# Mutating a nanobody against an HMG box domain-containing protein

The target is an HMG box domain-containing protein: MSDDITERVNEDNDTQVEKIISEINIHELFHVGNVKKVIESKNRNPSEEIGSWKLFNKVFKDVCPNYDNIEPMIISRVKTKIWESASANQKSIYATYSQNHNEEIRKIFPGVCPSA

The starting nanobody, numbered sequentially along its chain, is: QVQLVETGGGLVQAGGSLRLSCAASGRTFSLYIIAWFRQAPGTEREFVALITLLGRTEYADSVKGRFVISRDNDKNMAYLQMNSLKSEDTAIYYCGARLGTKDLNRGSVSAYDYWGQGTQVTVSS

Structure prediction before any mutation:
């Protein structure tokens, strides 16, 4: 009985993860314009460094429909699955933009701690 | 964009087995739902089995207990193990792919965006 309940809970959560991934435009998540838009956003302190994973999380929030109504654990599973499935080229978009931005910040504000 | 190629079809006697393979090329194969459909002459393409990006499976009633769908995301492959084959399993088998679930009708041909060329399975009595 407990195993049956666990299987039903996993199926419900798996269905939610699959549905949300189908609603996300994967190409928009890995589009350089959207990554650049987040770095240049008025809603972010432009003097703060930002790591590639945090940058992906912010772009994901912009791209994911209905983000604020989705359970954090489900969001976490969706982000992880998409990132694990991404190509090296797709991931490099985030690494490159993060590194370039953080290098520029270090020139302007010496002593700022890099984001991980 | 996914390109799909089916292999493994052929002639087999009733009661026998075949394993079909669906080789995918292109990005993000592991995010796709992969399905097998089949089409006999003079019929519409009908659902056989699917496997989701999380490994969940669904089968048409006519193949439950005889067919097993699986995937190997590291190799960009999906498979259909067909056991206890019957003459009514004779058809061209197609591999289809789509991202996630656009709607609840995952058994519909229109739900899939990419298709292979098909592979012929012929079951002799």
């Amino acid at each position: 009985m407990s195993d049956d309940i666990t299987e039903r809970v996993n199926e419900d959560n798996d269905t939610q993860v699959e549905k949300i991934i189908s609603e996300i435009n994967i190409h928009e998540l890995f589009h350089v314009g959207n990554v650049k838009k987040v770095i240049e956003s008025k809603n972010r302190n432009p003097s703060e460094e930002i790591g590639s994973w945090k940058l992906f999380n912010k772009v994901f929030k912009d791209v994911c429909p209905n983000y604020d109504n989705i359970e954090p654990m489900i969001i976490s599973r969706v982000k992880t699955k998409i990132w694990e499935s991404a190509s090296a080229n797709q991931k490099s978009i985030y690494a490159t933009y993060s590194q370039n931005h953080n290098e520029e910040i270090r020139k302007i504000f010496p002593g700022v701690c890099p984001s991980a | 964009q996914v390109q799909l190629v089916e292999t493994g079809g052929g002639l087999v006697q009733a009661g026998g087995s075949l394993r079909l393979s669906c080789a995918a090329s292109g990005r993000t194969f592991s995010l796709y739902i992969i399905a097998w459909f089949r089409q006999a002459p003079g019929t519409e393409r009908e659902f056989v089995a699917l496997i989701t990006l999380l490994g969940r499976t669904e089968y048409a009633d006519s193949v439950k207990g005889r067919f097993v769908i699986s995937r190997d995301n590291d190799k960009n492959m999906a498979y259909l193990q067909m056991n206890s084959l019957k003459s009514e399993d004779t058809a061209i088998y197609y591999c289809g792919a789509r991202l996630g679930t656009k709607d609840l009708n995952r058994g519909s041909v229109s739900a899939y965006d990419y298709w292979g060329q098909g592979t012929q399975v012929t079951v002799s009595s």

All structures and binding effects here are computed rather than measured, and they may be mistaken.

Trial 1. The R56F/G100T change to the nanobody seems to hurt predicted binding. In the starting design, Arg56 in the CDR2 loop rests against target Asp14, hydrogen bonds to Thr15 and forms a salt bridge with Glu18, while Gly100 in CDR3 only grazes target Glu18 and Ser22. Phenylalanine offers this acidic patch neither charge nor hydrogen bonds, and threonine adds a side chain where there was none. Either could be the problem, and the variant cannot be placed reliably on the target.

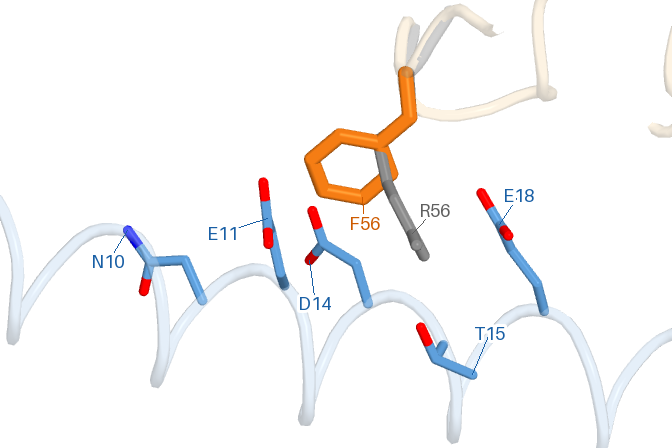
R56F, with the variant laid onto the earlier pose, shows the old side chain in gray, the new one in orange and target residues including Asp14, Thr15 and Glu18 in blue. Each close-up shows one of several predicted models, with close polar atoms joined by dashes; only those that persist from model to model count as bonds in the text.

Trial 2. The predicted affinity of the L31R variant, set against the starting design, comes out behind. Leu31 in CDR1 nestles among target Ile26, Lys81, Ile82 and Ser85, where two isoleucines and the hydrocarbon stem of a lysine offer a greasy surface. The variant has no dependable pose, but arginine would probably bring a positive charge into that patch, close to the lysine's own.

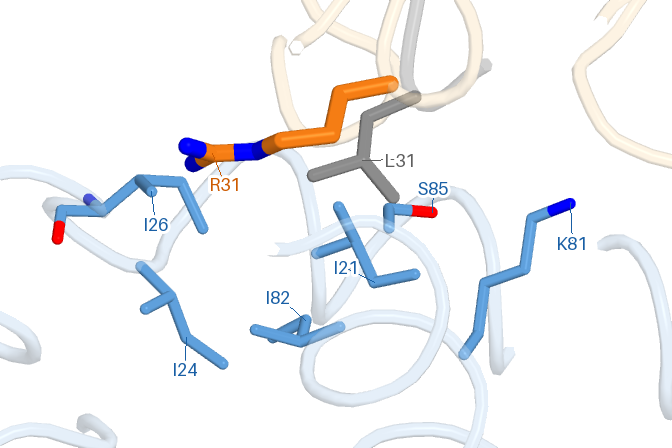
L31R is laid onto the earlier pose, near target Ile26, Lys81, Ile82 and Ser85.

Trial 3. Of the starting design and the L53Y variant, the better predicted binder is the starting design. Leu53 in CDR2 lies against target Glu18, Ile21 and Lys81, and its backbone hydrogen bonds to that lysine. How the variant sits is uncertain, though a long, rigid tyrosine may not fit without displacing the backbone.

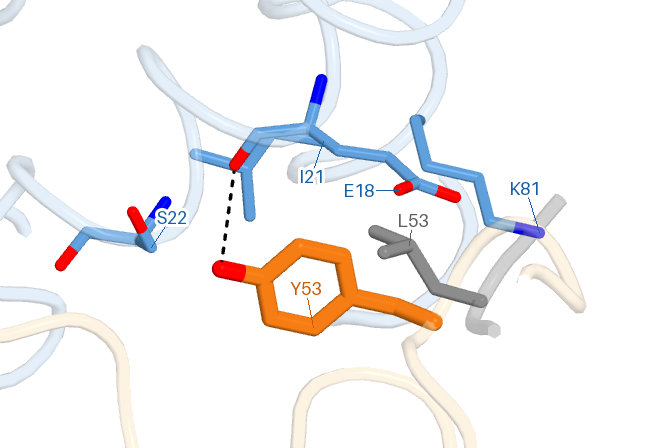
L53Y is shown with target Glu18, Ile21, Ser22 and Lys81.

Trial 4. The R56K/G100H pair appears to weaken modelled binding. Lysine keeps the charge of nanobody Arg56 but lacks the broad, branched tip that helps arginine engage neighbors such as target Thr15 and Glu18 at once. Histidine, meanwhile, puts a ring where a glycine skims the target. No convincing complex emerges, and because both positions change together again, the blame cannot be divided.

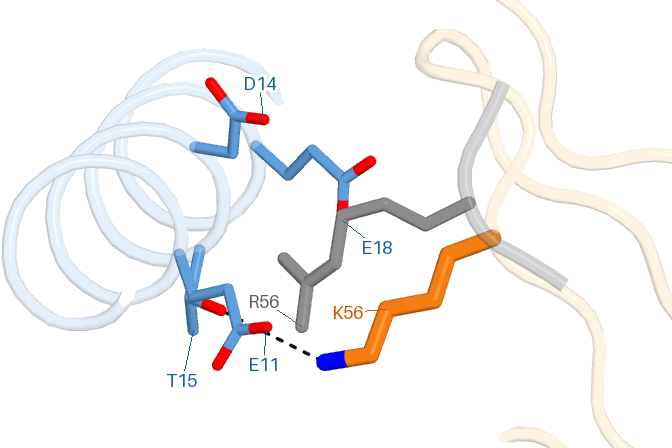
R56K is shown with target Glu11, Asp14, Thr15 and Glu18.

Trial 5. In computed affinity, the S30Q/T52Y variant trails the starting design. Ser30 in CDR1 hydrogen bonds to target Ser85, and Thr52 in CDR2 both touches and hydrogen bonds to target Glu18. Glutamine and tyrosine can form such bonds too, but their longer reach may overshoot these partners. The variant's placement is too doubtful to show whether one or both do.

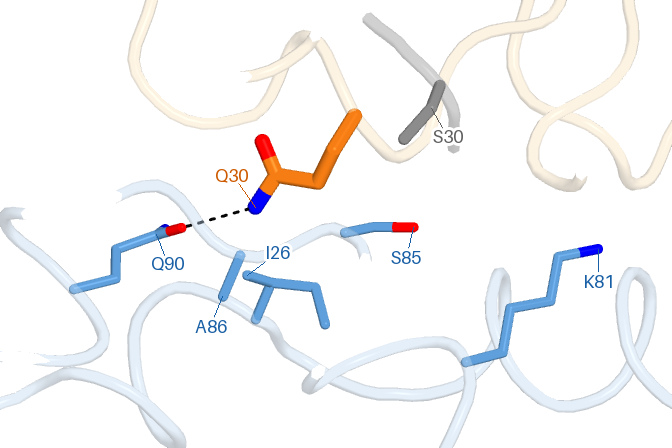
S30Q is shown with target residues including Lys81, Ser85 and Ala86.

Trial 6. Between the starting design and the S30N variant, the prediction favors the starting design. This time the mutation affects only the nanobody serine that bonds to target Ser85. Asparagine is still polar, yet it yields no trustworthy pose, which suggests that its extra size is unwelcome here.

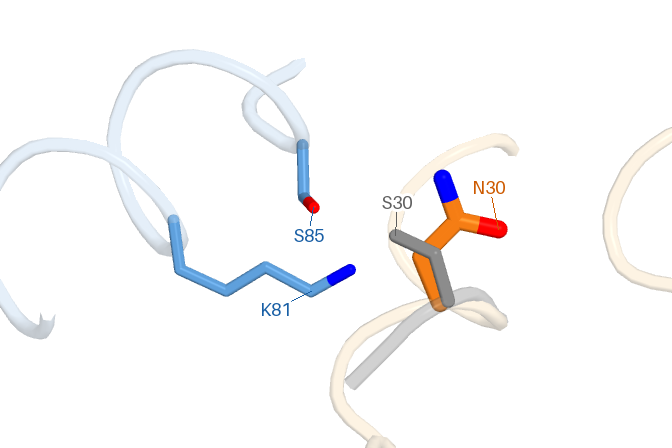
S30N is shown beside target Lys81 and Ser85.

Trial 7. The L53I mutation is predicted to hurt binding. Isoleucine matches leucine in size and greasiness but branches closer to the backbone. The variant's contacts cannot be read with confidence, but together with the tyrosine result, this suggests that the space between target Glu18, Ile21 and Lys81 selects for leucine's shape.

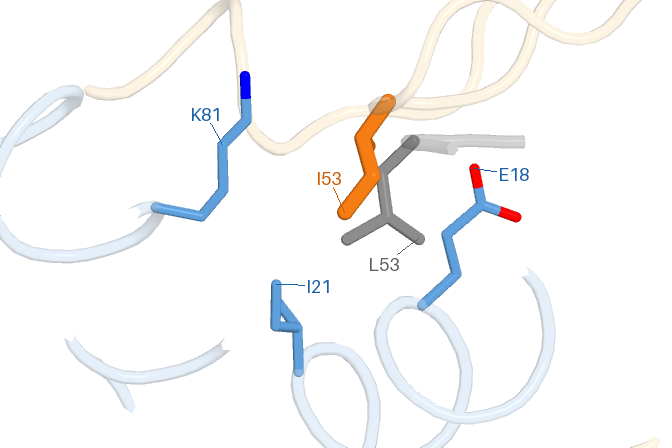
L53I is shown among target Glu18, Ile21 and Lys81.

Trial 8. The expected affinity of the T101D variant falls short of the starting design's. Thr101 in CDR3 hydrogen bonds to target Ser22 through its backbone, which aspartate could in principle also do. However, the variant finds no clear way to bind, perhaps because its new negative charge is repelled by nearby target Glu18.

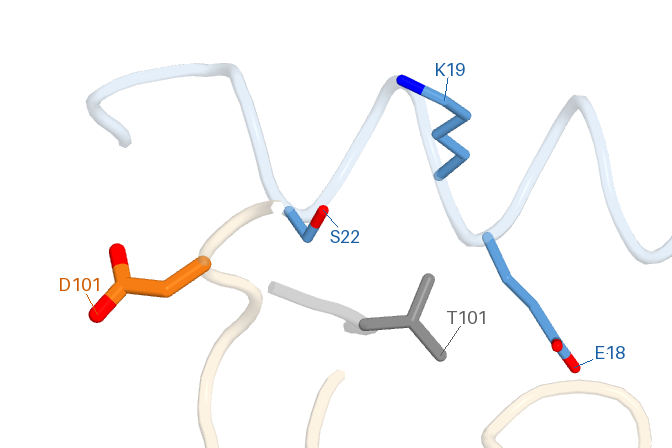
T101D is laid onto the earlier pose, beside target Glu18, Lys19 and Ser22.

Trial 9. Of the starting design and the L31M variant, the stronger binder in the models is the starting design. Methionine preserves the hydrophobic character that suits target Ile26 and Ile82, but the resulting complex is poorly defined. Its flexible, unbranched chain may fill the site less snugly than nanobody Leu31 does.

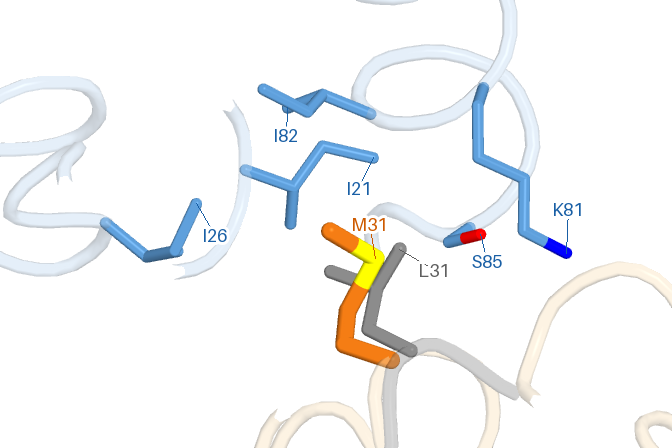
L31M is shown with target Ile21, Ile26, Lys81, Ile82 and Ser85.

Trial 10. The L99F/T101S change seems to help predicted binding. In CDR3, Leu99 only brushes target Ser22, whereas Phe99 lies against target Ile21, Ser22 and Ile26. Nanobody position 101 trades its backbone hydrogen bond to target Ser22 for close contact with Glu18. An aromatic ring covering two isoleucines is a plausible source of the gain, though neither mutation is tested alone. Both are carried forward in the best design so far.

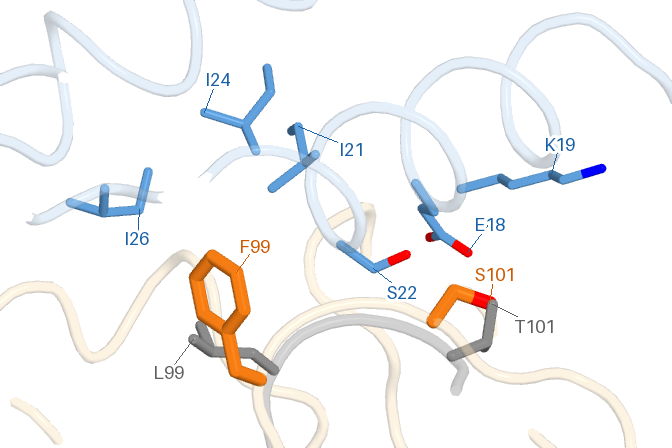
L99F/T101S is shown with the old binder laid onto the new pose, near target Glu18, Ile21, Ser22 and Ile26.

Trial 11. With L31M made on this new background, modelled affinity comes out far behind the best design so far. Nanobody Leu31 now touches target Ile21, Ile26, Lys81 and Ser85, sharing both isoleucines with nanobody Phe99. Methionine again leaves the binding geometry unresolved, and it may be disturbing a hydrophobic cluster that depends on leucine's shape.

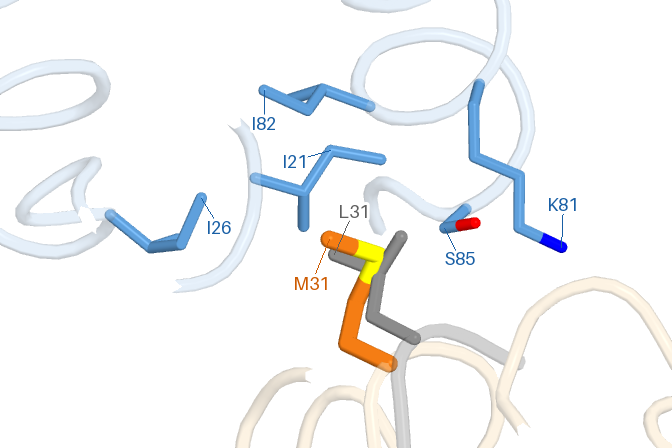
L31M is shown among target residues including Ile21, Ile26, Lys81 and Ser85.

Trial 12. Of the best design so far and its R98Q variant, the better predicted binder is the variant. Neither arginine nor glutamine at this CDR3 position makes a lasting contact with the target, so the contacts do not explain the gain. The mutation removes a positive charge and might act indirectly through the loop's shape. Gln98 is kept.

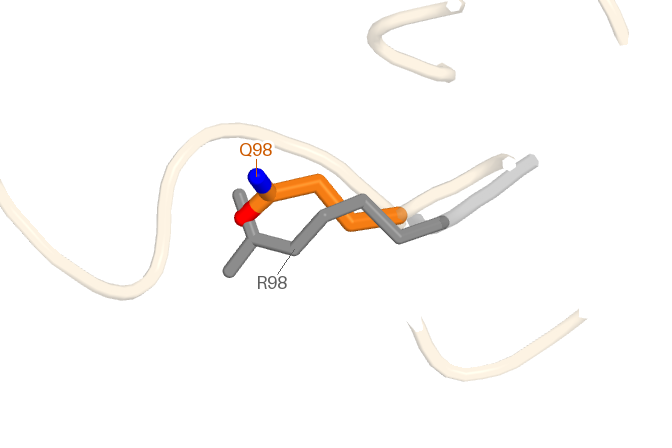
R98Q is shown with no target residue close enough to be drawn.

Trial 13. The S30H mutation appears to hurt computed binding. Nanobody His30 still leans on target Ser85, but the hydrogen bond made by serine is gone. As with asparagine, a larger polar side chain seems to gain too little to justify the room it takes.

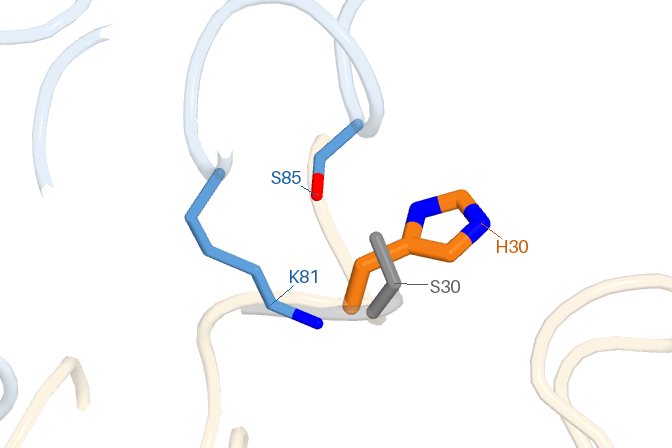
S30H is shown beside target Lys81 and Ser85.

Trial 14. The predicted affinity of the S30G variant, set against the best design so far, comes out ahead. Glycine also gives up the hydrogen bond and makes only glancing contact with target Lys81 and Ser85, so that bond looks dispensable. Elsewhere in CDR1, Arg27 gains a contact with target Gln90. Removing the side chain may let the loop settle more comfortably against the target. Gly30 joins the retained mutations.

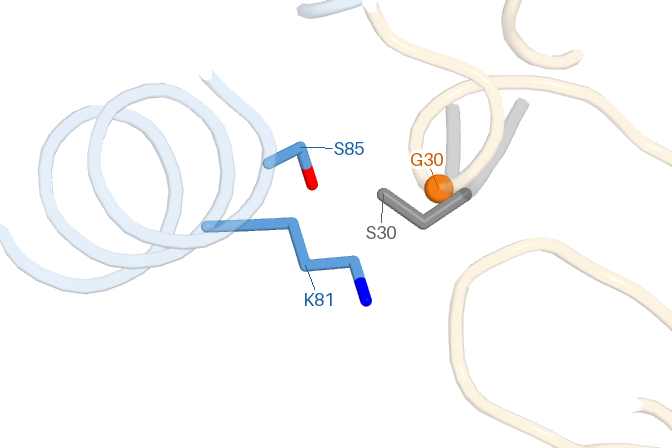
S30G is shown beside target Lys81 and Ser85.

Trial 15. The L31F/L54S change is predicted to hurt binding severely. Nanobody Leu31 sits among target Ile21, Ile26, Lys81, Ile82 and Ser85, while Leu54 in CDR2 covers target Asp14, Val17, Glu18 and Lys81. Phenylalanine may crowd the first site, and serine may leave the second underfilled. With two mutations and no reliable pose, their shares of the loss are unknown.

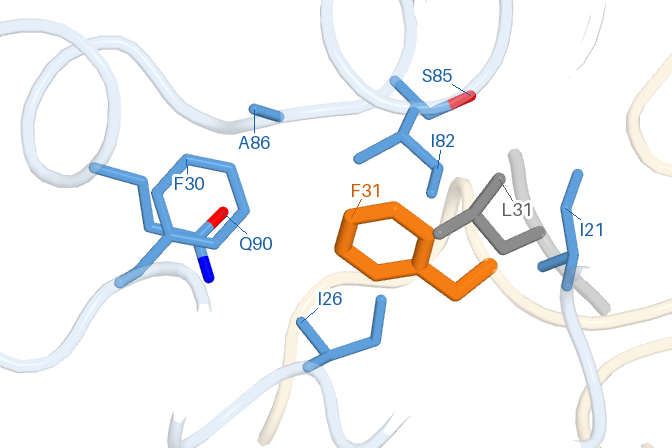
L31F is shown with target residues including Ile21, Ile26, Ile82 and Ser85.

Trial 16. Of the best design so far and its G30W variant, the better modelled binder is the former, by a wide margin. Where glycine hardly meets the target, tryptophan presses against its Ile21, Lys81, Ile82 and Ser85. But nanobody Leu31 loses target Ile21 and Lys81, and nanobody Arg27 loses target Gln90. The large ring seems to win its contacts by displacing a neighbor that suits the patch better.

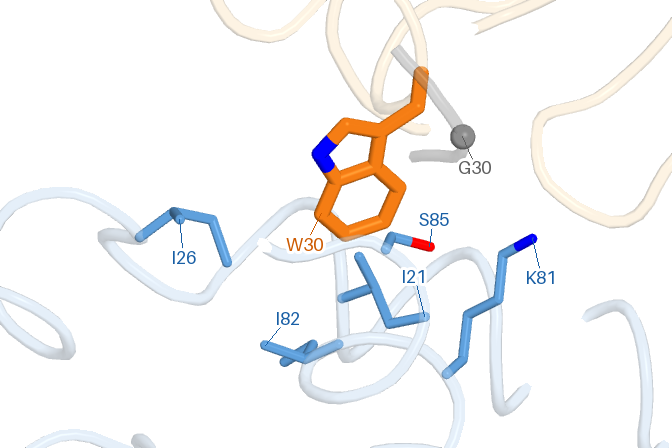
G30W is shown with target Ile21, Ile26, Lys81, Ile82 and Ser85.

The best design overall carries S30G/R98Q/L99F/T101S. It is predicted to bind far better than the starting nanobody, with moderate confidence in the modelled interface.

Its sequence is: QVQLVETGGGLVQAGGSLRLSCAASGRTFGLYIIAWFRQAPGTEREFVALITLLGRTEYADSVKGRFVISRDNDKNMAYLQMNSLKSEDTAIYYCGAQFGSKDLNRGSVSAYDYWGQGTQVTVSS

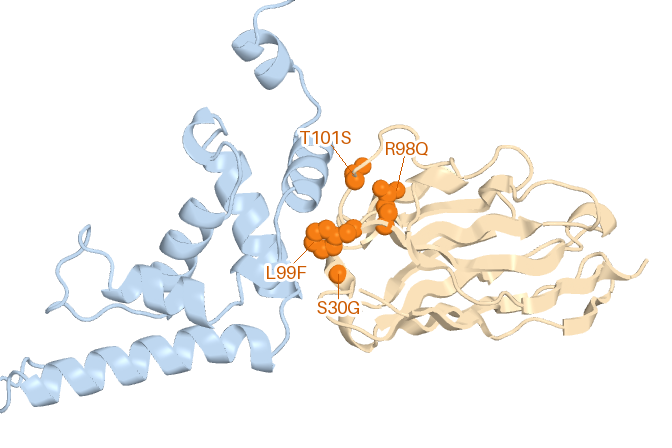
The final complex shows the target in pale blue and the nanobody in pale orange, with side chains that differ from the start as orange spheres.

The predictions favor a binder that covers the target's hydrophobic patch at Ile21, Ile26 and Ile82 with well-fitted side chains. Leucine does this at nanobody position 31, where it beats arginine and methionine, and phenylalanine at 99, introduced together with serine at 101, extends the coverage. Nanobody Leu53 meets target Ile21 and is preferred over isoleucine and tyrosine, while nanobody Leu54 covers target Val17.

The polar side of the modelled interface centers on target Glu18, which takes a hydrogen bond from nanobody Thr52, a backbone hydrogen bond from Ser101 and a salt bridge from Arg106. Nanobody Arg56 holds target Asp14 and Thr15. Small hydroxyl side chains and arginines appear to suit this region, although nanobody positions 52, 54, 56 and 100 are changed only in paired mutations, and 106 is untested.

At nanobody position 30 the predictions favor glycine, and at 98 they favor glutamine over arginine for reasons that remain unclear. They argue against bulk at 30, aspartate at 101, and even conservative-looking replacements of the leucines at 31 and 53.